A site rich in lysine and arginine asks a binder to pair with flexible positive charges while also fitting the small nonpolar surfaces and exposed backbone between them. Here that site, made of helices and a short loop, belongs to Protein GVQW3-like from Ecdysozoa.

Target sequence: MDKIEHRAVIKYLNLKGLTPKAIHEDMSATLGESAPSYATVKNWVAEFKRGRETIQDEARSGRPSTAPLINSKKKL

Starting antibody Fv: VH: DVQLQESGPSLVKPSQTLSLTCSVTGDSISTDIWSWIRKFPGNRLEYMGYVLGSNVPFYNPSLKSRISITRDTSKNQYYLDLNSVTTEDTATYYCANEDMEYWGQGTLVTVSA VL: DIVLTQSPATLSVTPGNSVSLSCRASQSVGSFLHWYQQKSHESPRLLIKAASERASGIPSRFSGSGSGTDFTLSINSVETEDFGMYFCQQSFSDNHTFGGGTKLEIK

Computed backbone of the complex, before any changes:
């Protein structure tokens, strides 16, 4: 599982209200040594609680995302 | 040997803001999760919330509009602000580390006219 | 909220006897259930973390078991220093909750 997929799982479990430690334990039990570190989990939980909505590495953005989701716009 | 110590007023009037400080020694607050808990008369414990070392909080929904938990890594301290207090906020307030292995001694705050 | 129901509310025991304290969660908390002791005028003391792991410095007469929704704290051969309040607490959800407590008192 690559880093983007890790972030998606962390985002989902944070939305369910799991603690960072519960998220890390769940991912470690399933992924073993390929699971993200606890520090990585805590960092991404902080980003998502701060309002980040995206899981991609954003080129030179640097700011928390408070913009509407790109996918919320229907194709016209 | 992590040590936590609460400080602040022991008496607060209704409608005021209760403000407490937790001073941490023996560990840096920049890398962990730091909690506030209170104990009401009658032995009921309530988890109030936490702050991540990155200064991102979680708050108990029952307190959501009244509570703020922040930190200052340069002082190795974190803080509780509880707005618009009533007599129902009278409790002993504790700070604790992430695993709640280390607790402060607790400080009794009485809300009284 | 995840409700933790502790039973019994009060447990009277003669020193030297063994006891079990119950904590039941309203939904699964996995192994994220912790036990604390609190004596009068003291801060809570962590006894058991993650359902079954004794905290540093805790005597082996304390043990924890269970997972999911049903948890037990066992005290083998209760000593006079063990009397006080016992609380369970879950850290599965960010909105941590505590049980109502069990008072352990001398019979």
């Amino acid at each position: 599982m690559d880093k983007i997929e890790h972030r998606a799982v962390i985002k989902y479990l944070n939305l369910k209200g799991l603690t960072p430690k519960a998220i890390h334990e769940d991912m470690s039990a399933t992924l073993g040594e390929s699971a993200p570190s606890y520090a990585t989990v805590k960092n991404w939980v902080a980003e998502f609680k701060r309002g980040r909505e995206t899981i991609q590495d954003e080129a030179r953005s640097g700011r928390p995302s408070t913009a509407p989701l790109i996918n919320s716009k229907k194709k016209l | 040997d992590v040590q936590l110590q609460e400080s602040g007023p022991s008496l607060v009037k209704p409608s005021q803001t209760l403000s407490l400080t937790c001073s941490v020694t023996g560990d840096s607050i920049s890398t962990d999760i730091w909690s506030w808990i209170r104990k009401f008369p009658g032995n009921r414990l309530e988890y109030m919330g936490y702050v991540l070392g990155s200064n991102v909080p979680f708050y108990n929904p029952s307190l959501k509009s009244r509570i703020s938990i922040t930190r200052d890594t340069s002082k190795n301290q974190y803080y509780l602000d509880l707005n618009s207090v009533t007599t129902e906020d009278t409790a002993t307030y504790y700070c604790a580390n992430e695993d709640m292995e280390y607790w402060g001694q607790g400080t009794l705050v009485t809300v009284s006219a | 909220d995840i409700v933790l129901t502790q039973s019994p509310a009060t447990l009277s025991v003669t020193p030297g006897n063994s006891v079990s304290l119950s904590c039941r969660a309203s939904q699964s908390v996995g192994s994220f259930l912790h036990w604390y002791q609190q004596k009068s005028h003291e801060s809570p003391r962590l006894l058991i973390k993650a359902a079954s792991e004794r905290a540093s410095g805790i005597p082996s007469r304390f043990s924890g078991s269970g997972s999911g929704t049903d948890f037990t704290l066992s005290i083998n051969s209760v000593e006079t220093e063990d009397f006080g309040m016992y609380f369970c607490q879950q850290s599965f959800s960010d909105n941590h909750t505590f049980g109502g407590g069990t008072k352990l008192e001398i019979k």

HC and LC denote the binder's heavy and light chains, each numbered sequentially. All structures and outcomes here are predictions from a structural model, plausible but untested by experiment.

At the start, the third LC binding loop, CDR-L3, lies along target Gly17 to Thr19, while the HC loops reach target Lys21, Tyr38, Lys42, Lys49 and Arg50. Each trial mutates the reference, the best design so far, and is compared with it.

## Trial 1: HC 50 and 54

HC p.Tyr50Gln with HC p.Ser54Thr gives a large predicted loss. In the reference, HC Tyr50 only grazes target Pro20 and Lys49, and HC Ser54 has a backbone hydrogen bond with target Arg50. The variant cannot be placed reliably on the target. The tyrosine may support the shape of CDR-H2, but the two effects cannot be separated.

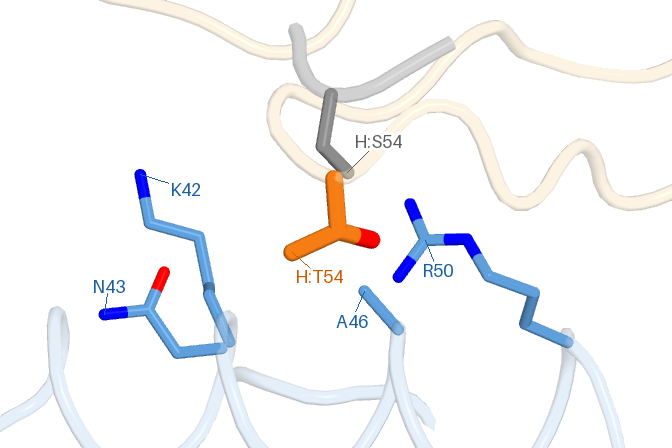
HC p.Ser54Thr overlaid on the reference pose, with the old side chain gray, the new one orange and target residues, including Ala46 and Arg50, blue. These views use one predicted model apiece and draw its polar contacts as dashes; the discussion ignores those that don't recur across predictions.

## Trial 2: HC 57 and LC 94

Pairing HC p.Pro57Ile with LC p.Asp94Glu brings a predicted loss. Like the aspartate, LC Glu94 hydrogen-bonds to the backbone of target Gly17, rests on Thr19 and forms a salt bridge with Lys49. HC Ile57 loses the proline's faint contact with that lysine, while HC Leu52 and Ser54 release target Ala46 and Arg50, respectively. Removing the rigid proline may loosen CDR-H2.

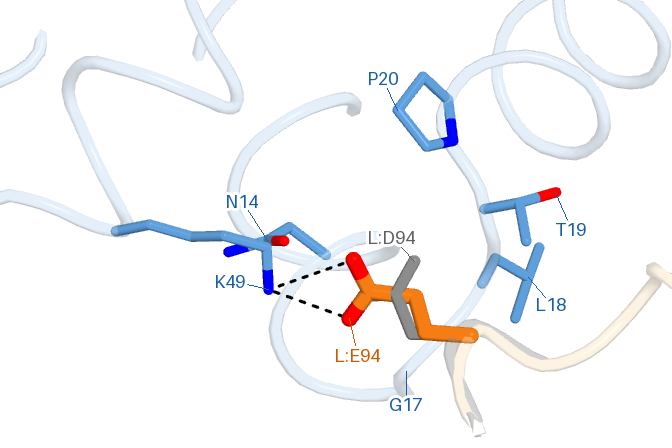
LC p.Asp94Glu beside target Gly17, Thr19 and Lys49.

## Trial 3: HC 54 and 57

HC p.Ser54Asn and HC p.Pro57Lys produce a predicted loss. HC Asn54 keeps the backbone hydrogen bond with target Arg50, HC Lys57 still brushes target Lys49, and HC Glu98 gains a salt bridge with target Lys42. These contacts do not explain the result, although the proline is again replaced.

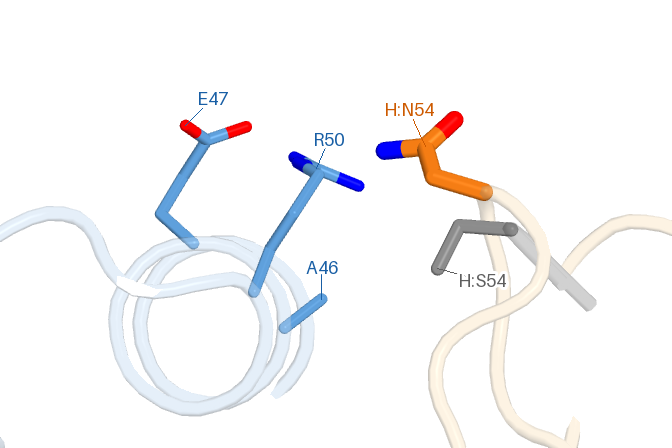
HC p.Ser54Asn near target Ala46, Glu47 and Arg50.

## Trial 4: HC 50 and LC 93

With HC p.Tyr50Lys and LC p.Ser93Gln, the predicted loss is large. Both original residues touch the target only lightly, LC Ser93 at target Gly17 and Thr19, yet no dependable pose emerges. A second setback involving HC Tyr50 suggests that its ring matters more than its contacts imply.

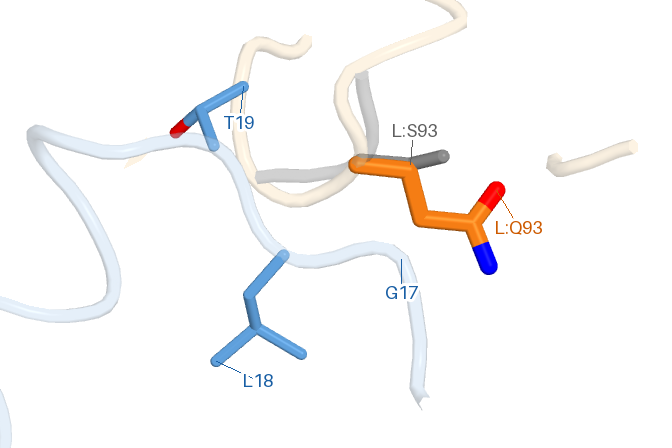
LC p.Ser93Gln overlaid on the reference pose near target Gly17, Leu18 and Thr19.

## Trial 5: HC 99 and LC 92

HC p.Asp99His plus LC p.Phe92Asn leads to a large predicted loss. HC Asp99 forms a salt bridge with target Lys21 in the reference, while LC Phe92 covers target Leu18 and Ala22 and pairs its backbone with that of Thr19. The variant's placement is uncertain, plausibly because a charge pair and a nonpolar surface disappear together.

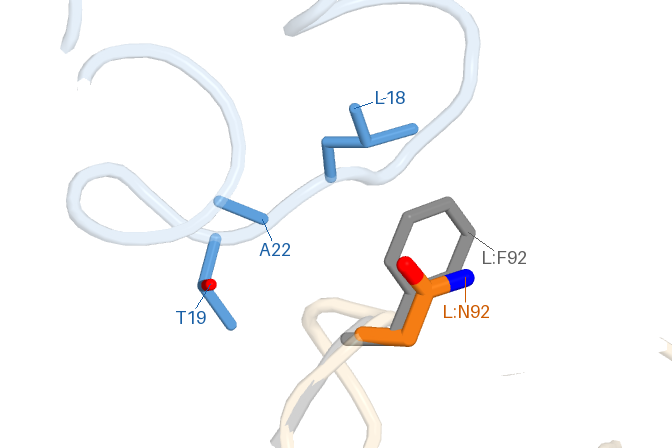
LC p.Phe92Asn superimposed on the reference pose beside target Leu18, Thr19 and Ala22.

## Trial 6: LC 91 and 92

Combining LC p.Ser91Ile and LC p.Phe92Leu causes a large predicted loss. Both original residues hold target Thr19 through backbone hydrogen bonds, and the variant finds no convincing pose. Isoleucine branches close to the backbone and may distort this stretch of CDR-L3, though this trial cannot single it out.

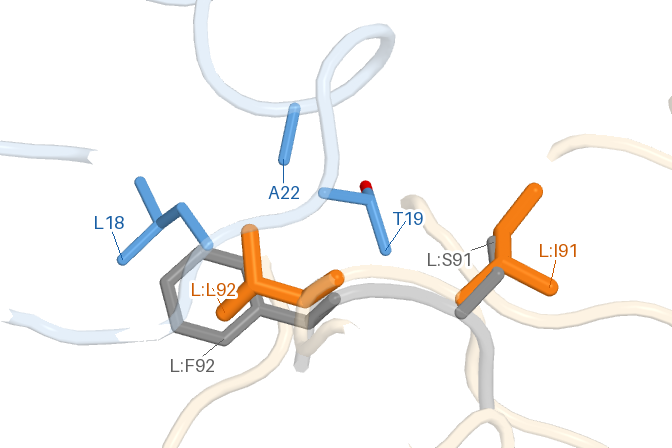
LC p.Ser91Ile and p.Phe92Leu overlaid on the reference pose near target Leu18, Thr19 and Ala22.

## Trial 7: HC 32 and LC 94

For HC p.Asp32Gln with LC p.Asp94Tyr, the result is a large predicted loss. HC Asp32 sits at the edge of contact with target Lys42, and LC Asp94 pairs with target Lys49. The new contacts are uncertain, but removing two acids probably weakens the attraction to this basic surface.

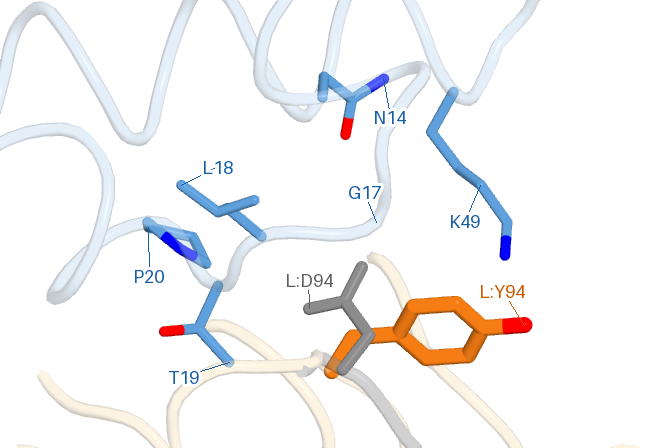
LC p.Asp94Tyr with target Gly17, Thr19 and Lys49.

## Trial 8: LC 92 and 94

LC p.Phe92His and LC p.Asp94Thr yield a large predicted loss, with no reliable pose. Histidine offers target Leu18 and Ala22 a more polar ring, and neutral threonine cannot form the salt bridge with target Lys49. Either change could undermine the hold of CDR-L3.

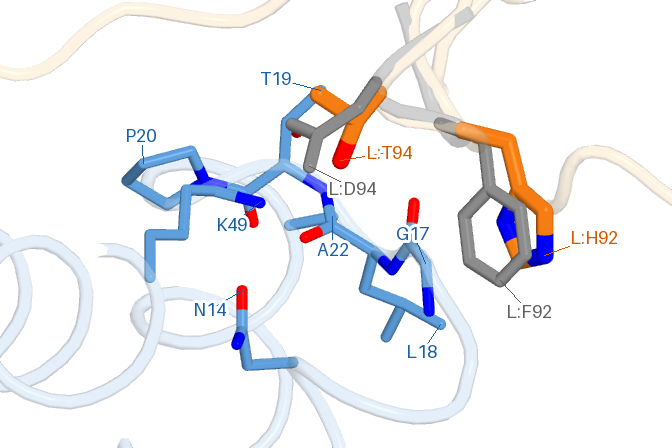
LC p.Phe92His and p.Asp94Thr overlaid on the reference pose near target Leu18, Ala22 and Lys49.

## Trial 9: LC 32 and 94

Introducing LC p.Phe32Trp and LC p.Asp94Arg ends in a large predicted loss. LC Phe32, in CDR-L1, lies against target Lys21, Ala22 and Glu25, where tryptophan may be too bulky. Arginine would put a positive charge where target Lys49 had an acidic partner. Without a trustworthy pose, both explanations remain inferences.

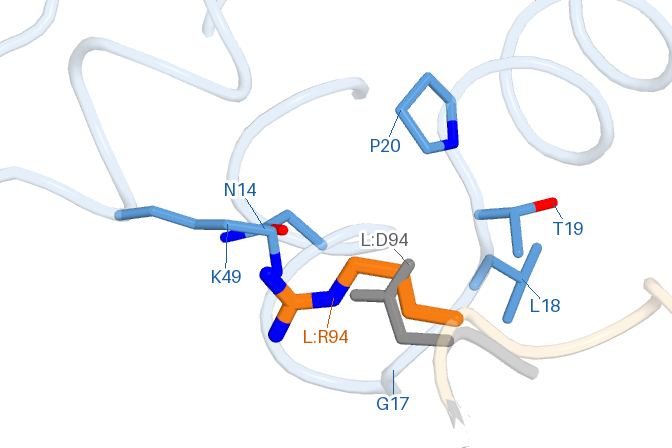
LC p.Asp94Arg superimposed on the reference pose beside target Gly17, Thr19 and Lys49.

## Trial 10: LC 32 and 92

LC p.Phe32Leu with LC p.Phe92Leu delivers a predicted gain, and both enter the reference. LC Leu32 narrows its packing to target Ala22. LC Leu92 gives up that alanine but keeps target Leu18 and the backbone bond with Thr19. Elsewhere, HC Glu98 gains a salt bridge with target Lys42.

Smaller side chains that remain nonpolar may let the binder settle more comfortably. Since leucine is acceptable at LC 92 here, LC Ile91 becomes the likelier cause of the loss in trial 6.

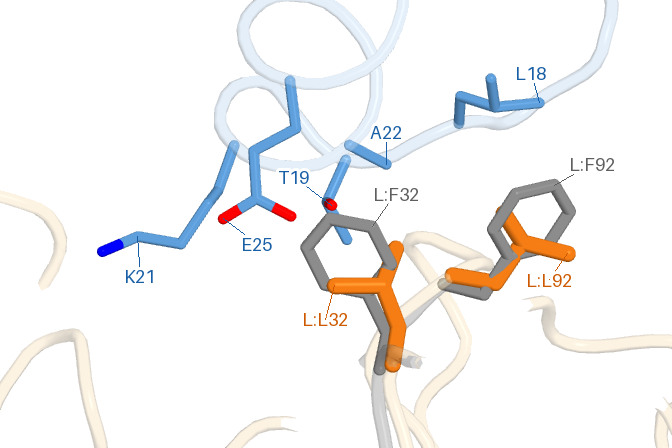
LC p.Phe32Leu and p.Phe92Leu near target Leu18, Lys21, Ala22 and Glu25.

## Trial 11: HC 54 and LC 94

HC p.Ser54Gly and LC p.Asp94Leu incur a large predicted loss against the new reference. Leucine cannot replace the salt bridge to target Lys49, glycine may make CDR-H2 more flexible, and the pose is unresolved. Every variant lacking an acid at LC 94 fares this badly, whatever the accompanying mutation, which points to the charge.

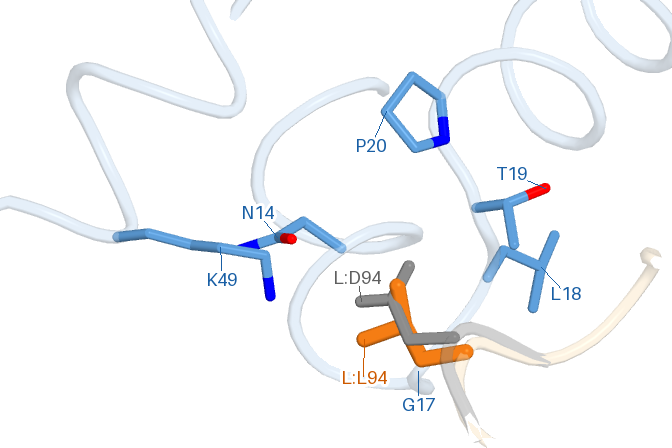
LC p.Asp94Leu near target Gly17, Thr19 and Lys49.

## Trial 12: HC 31 and 53

From HC p.Thr31Asp and HC p.Gly53Glu comes a predicted gain, and both are carried forward. Neither new acid contacts the target steadily. Target Lys42 even loses its backbone hydrogen bond with HC 31 and the salt bridges it has with HC Asp32 and Glu98 in the outgoing reference. The contacts leave the gain unexplained; longer-range attraction to the basic site is one possibility.

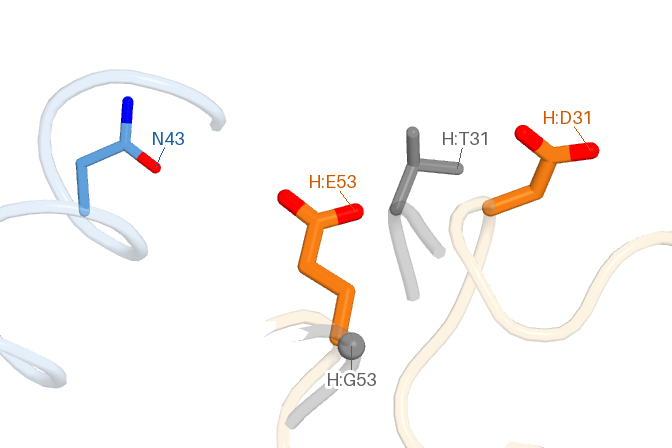
HC p.Thr31Asp and p.Gly53Glu with target Asn43.

## Trial 13: HC 33 and LC 92

Together, HC p.Ile33Trp and LC p.Leu92Tyr give a predicted gain and join the reference. Where HC Ile33 only skims target Pro20, Tyr38 and Lys42, tryptophan rests against Pro20, a good partner for an aromatic face. LC Tyr92 keeps the leucine's contacts, reaches target Ala22 and adds a backbone hydrogen bond with Thr19.

The pose shifts. HC Leu52 now meets target Lys49, HC Val56 trades target Ala46 for Arg50, and HC Glu98 exchanges packing against target Tyr38 for the salt bridge with Lys42. Better filling of the nonpolar patch may explain the gain, but neither ring can be credited alone.

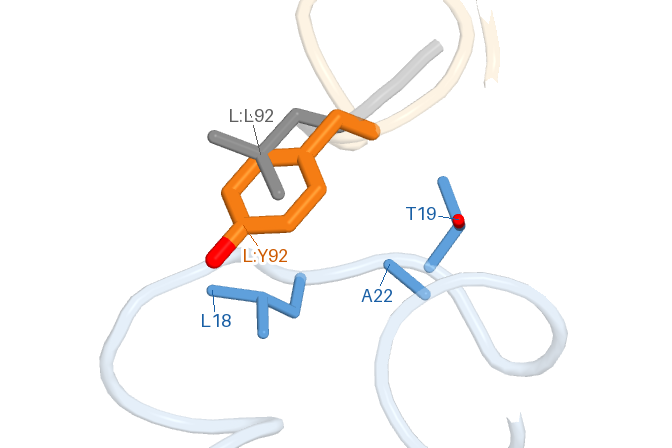
LC p.Leu92Tyr beside target Leu18, Thr19 and Ala22.

## Trial 14: LC 31 and 32

LC p.Ser31Asp with LC p.Leu32Arg results in a large predicted loss. LC Ser31 hydrogen-bonds to target Glu25, whereas aspartate brings a like charge close to it. LC Arg32 forms a salt bridge with that glutamate but gives up the leucine's packing against target Lys21 and Ala22.

As the binder moves, the contacts gained in trial 13 with target Thr19, Lys42 and Lys49 disappear, although HC Ser54 recovers its bond with target Arg50. Repulsion and lost packing seem to outweigh the new charge pair.

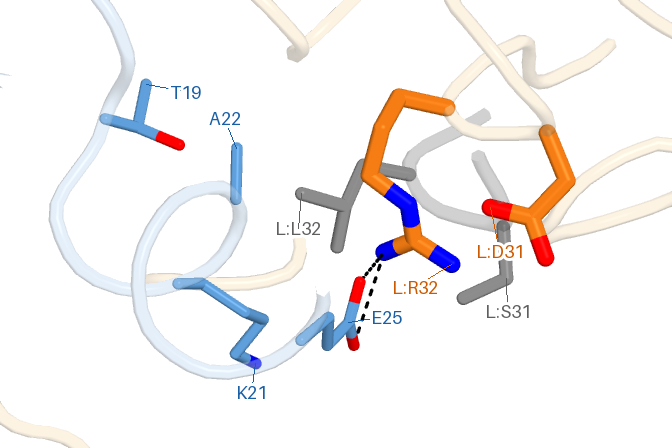
LC p.Ser31Asp and p.Leu32Arg near target Lys21, Ala22 and Glu25.

## Trial 15: LC 91 and 93

LC p.Ser91Gln and LC p.Ser93Leu leave the prediction essentially unchanged, so neither is kept. LC Gln91 preserves the backbone hydrogen bond with target Thr19, and LC Leu93 adds packing against target Leu18 without evident net benefit. LC 91 apparently accepts a longer side chain, so isoleucine's branching or nonpolar character is a likelier problem than its size.

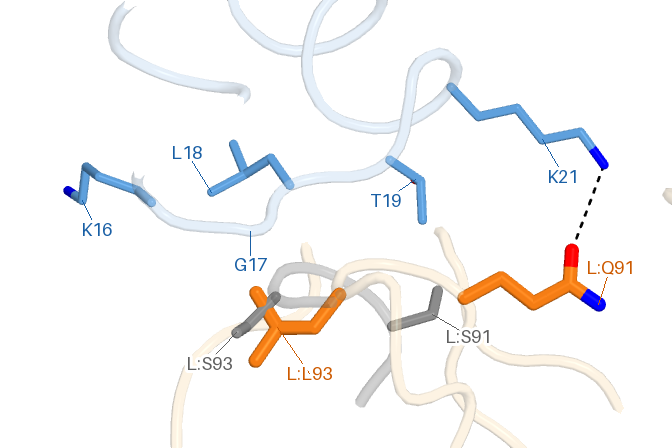
LC p.Ser91Gln and p.Ser93Leu beside target Gly17, Leu18 and Thr19.

## The resulting design

The best design is that of trial 13, a large predicted gain over the start, with a confidently modelled interface. It carries HC p.Thr31Asp, p.Ile33Trp and p.Gly53Glu, and LC p.Phe32Leu and p.Phe92Tyr.

Final sequence: VH: DVQLQESGPSLVKPSQTLSLTCSVTGDSISDDWWSWIRKFPGNRLEYMGYVLESNVPFYNPSLKSRISITRDTSKNQYYLDLNSVTTEDTATYYCANEDMEYWGQGTLVTVSA VL: DIVLTQSPATLSVTPGNSVSLSCRASQSVGSLLHWYQQKSHESPRLLIKAASERASGIPSRFSGSGSGTDFTLSINSVETEDFGMYFCQQSYSDNHTFGGGTKLEIK

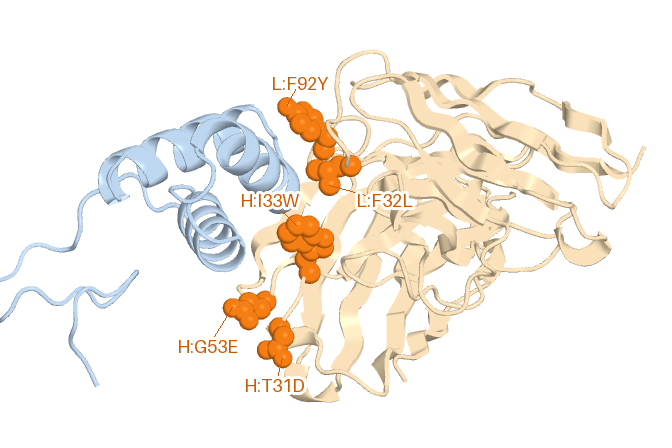
The whole final complex, with the target pale blue, the binder pale orange and side chains that differ from the start as orange spheres.

## What this target wants

The predictions favor acids facing the target's lysines: LC Asp94 for Lys49, HC Asp99 for Lys21, and HC Asp32 and Glu98 for Lys42. They also favor a CDR-L3 that keeps backbone hydrogen bonds from LC 91, 92 and 94 to the target loop at Gly17 and Thr19.

For packing, the preferred combination is HC Trp33 on target Pro20, LC Tyr92 over target Leu18 and Ala22, and LC Leu32 against target Lys21 and Ala22. Nonpolar HC Leu52 and Val56 cover the area around target Lys49 and Arg50.

The changes to avoid appear to be removing the acid at LC 94, replacing HC Tyr50 or Pro57, and placing isoleucine at LC 91 or asparagine or histidine at LC 92. Extra negative charge seems welcome at HC 31 and 53, but beside target Glu25 the predictions favor a neutral hydrogen-bonding residue such as LC Ser31. Because every trial pairs two mutations, each of these single-position preferences remains an inference.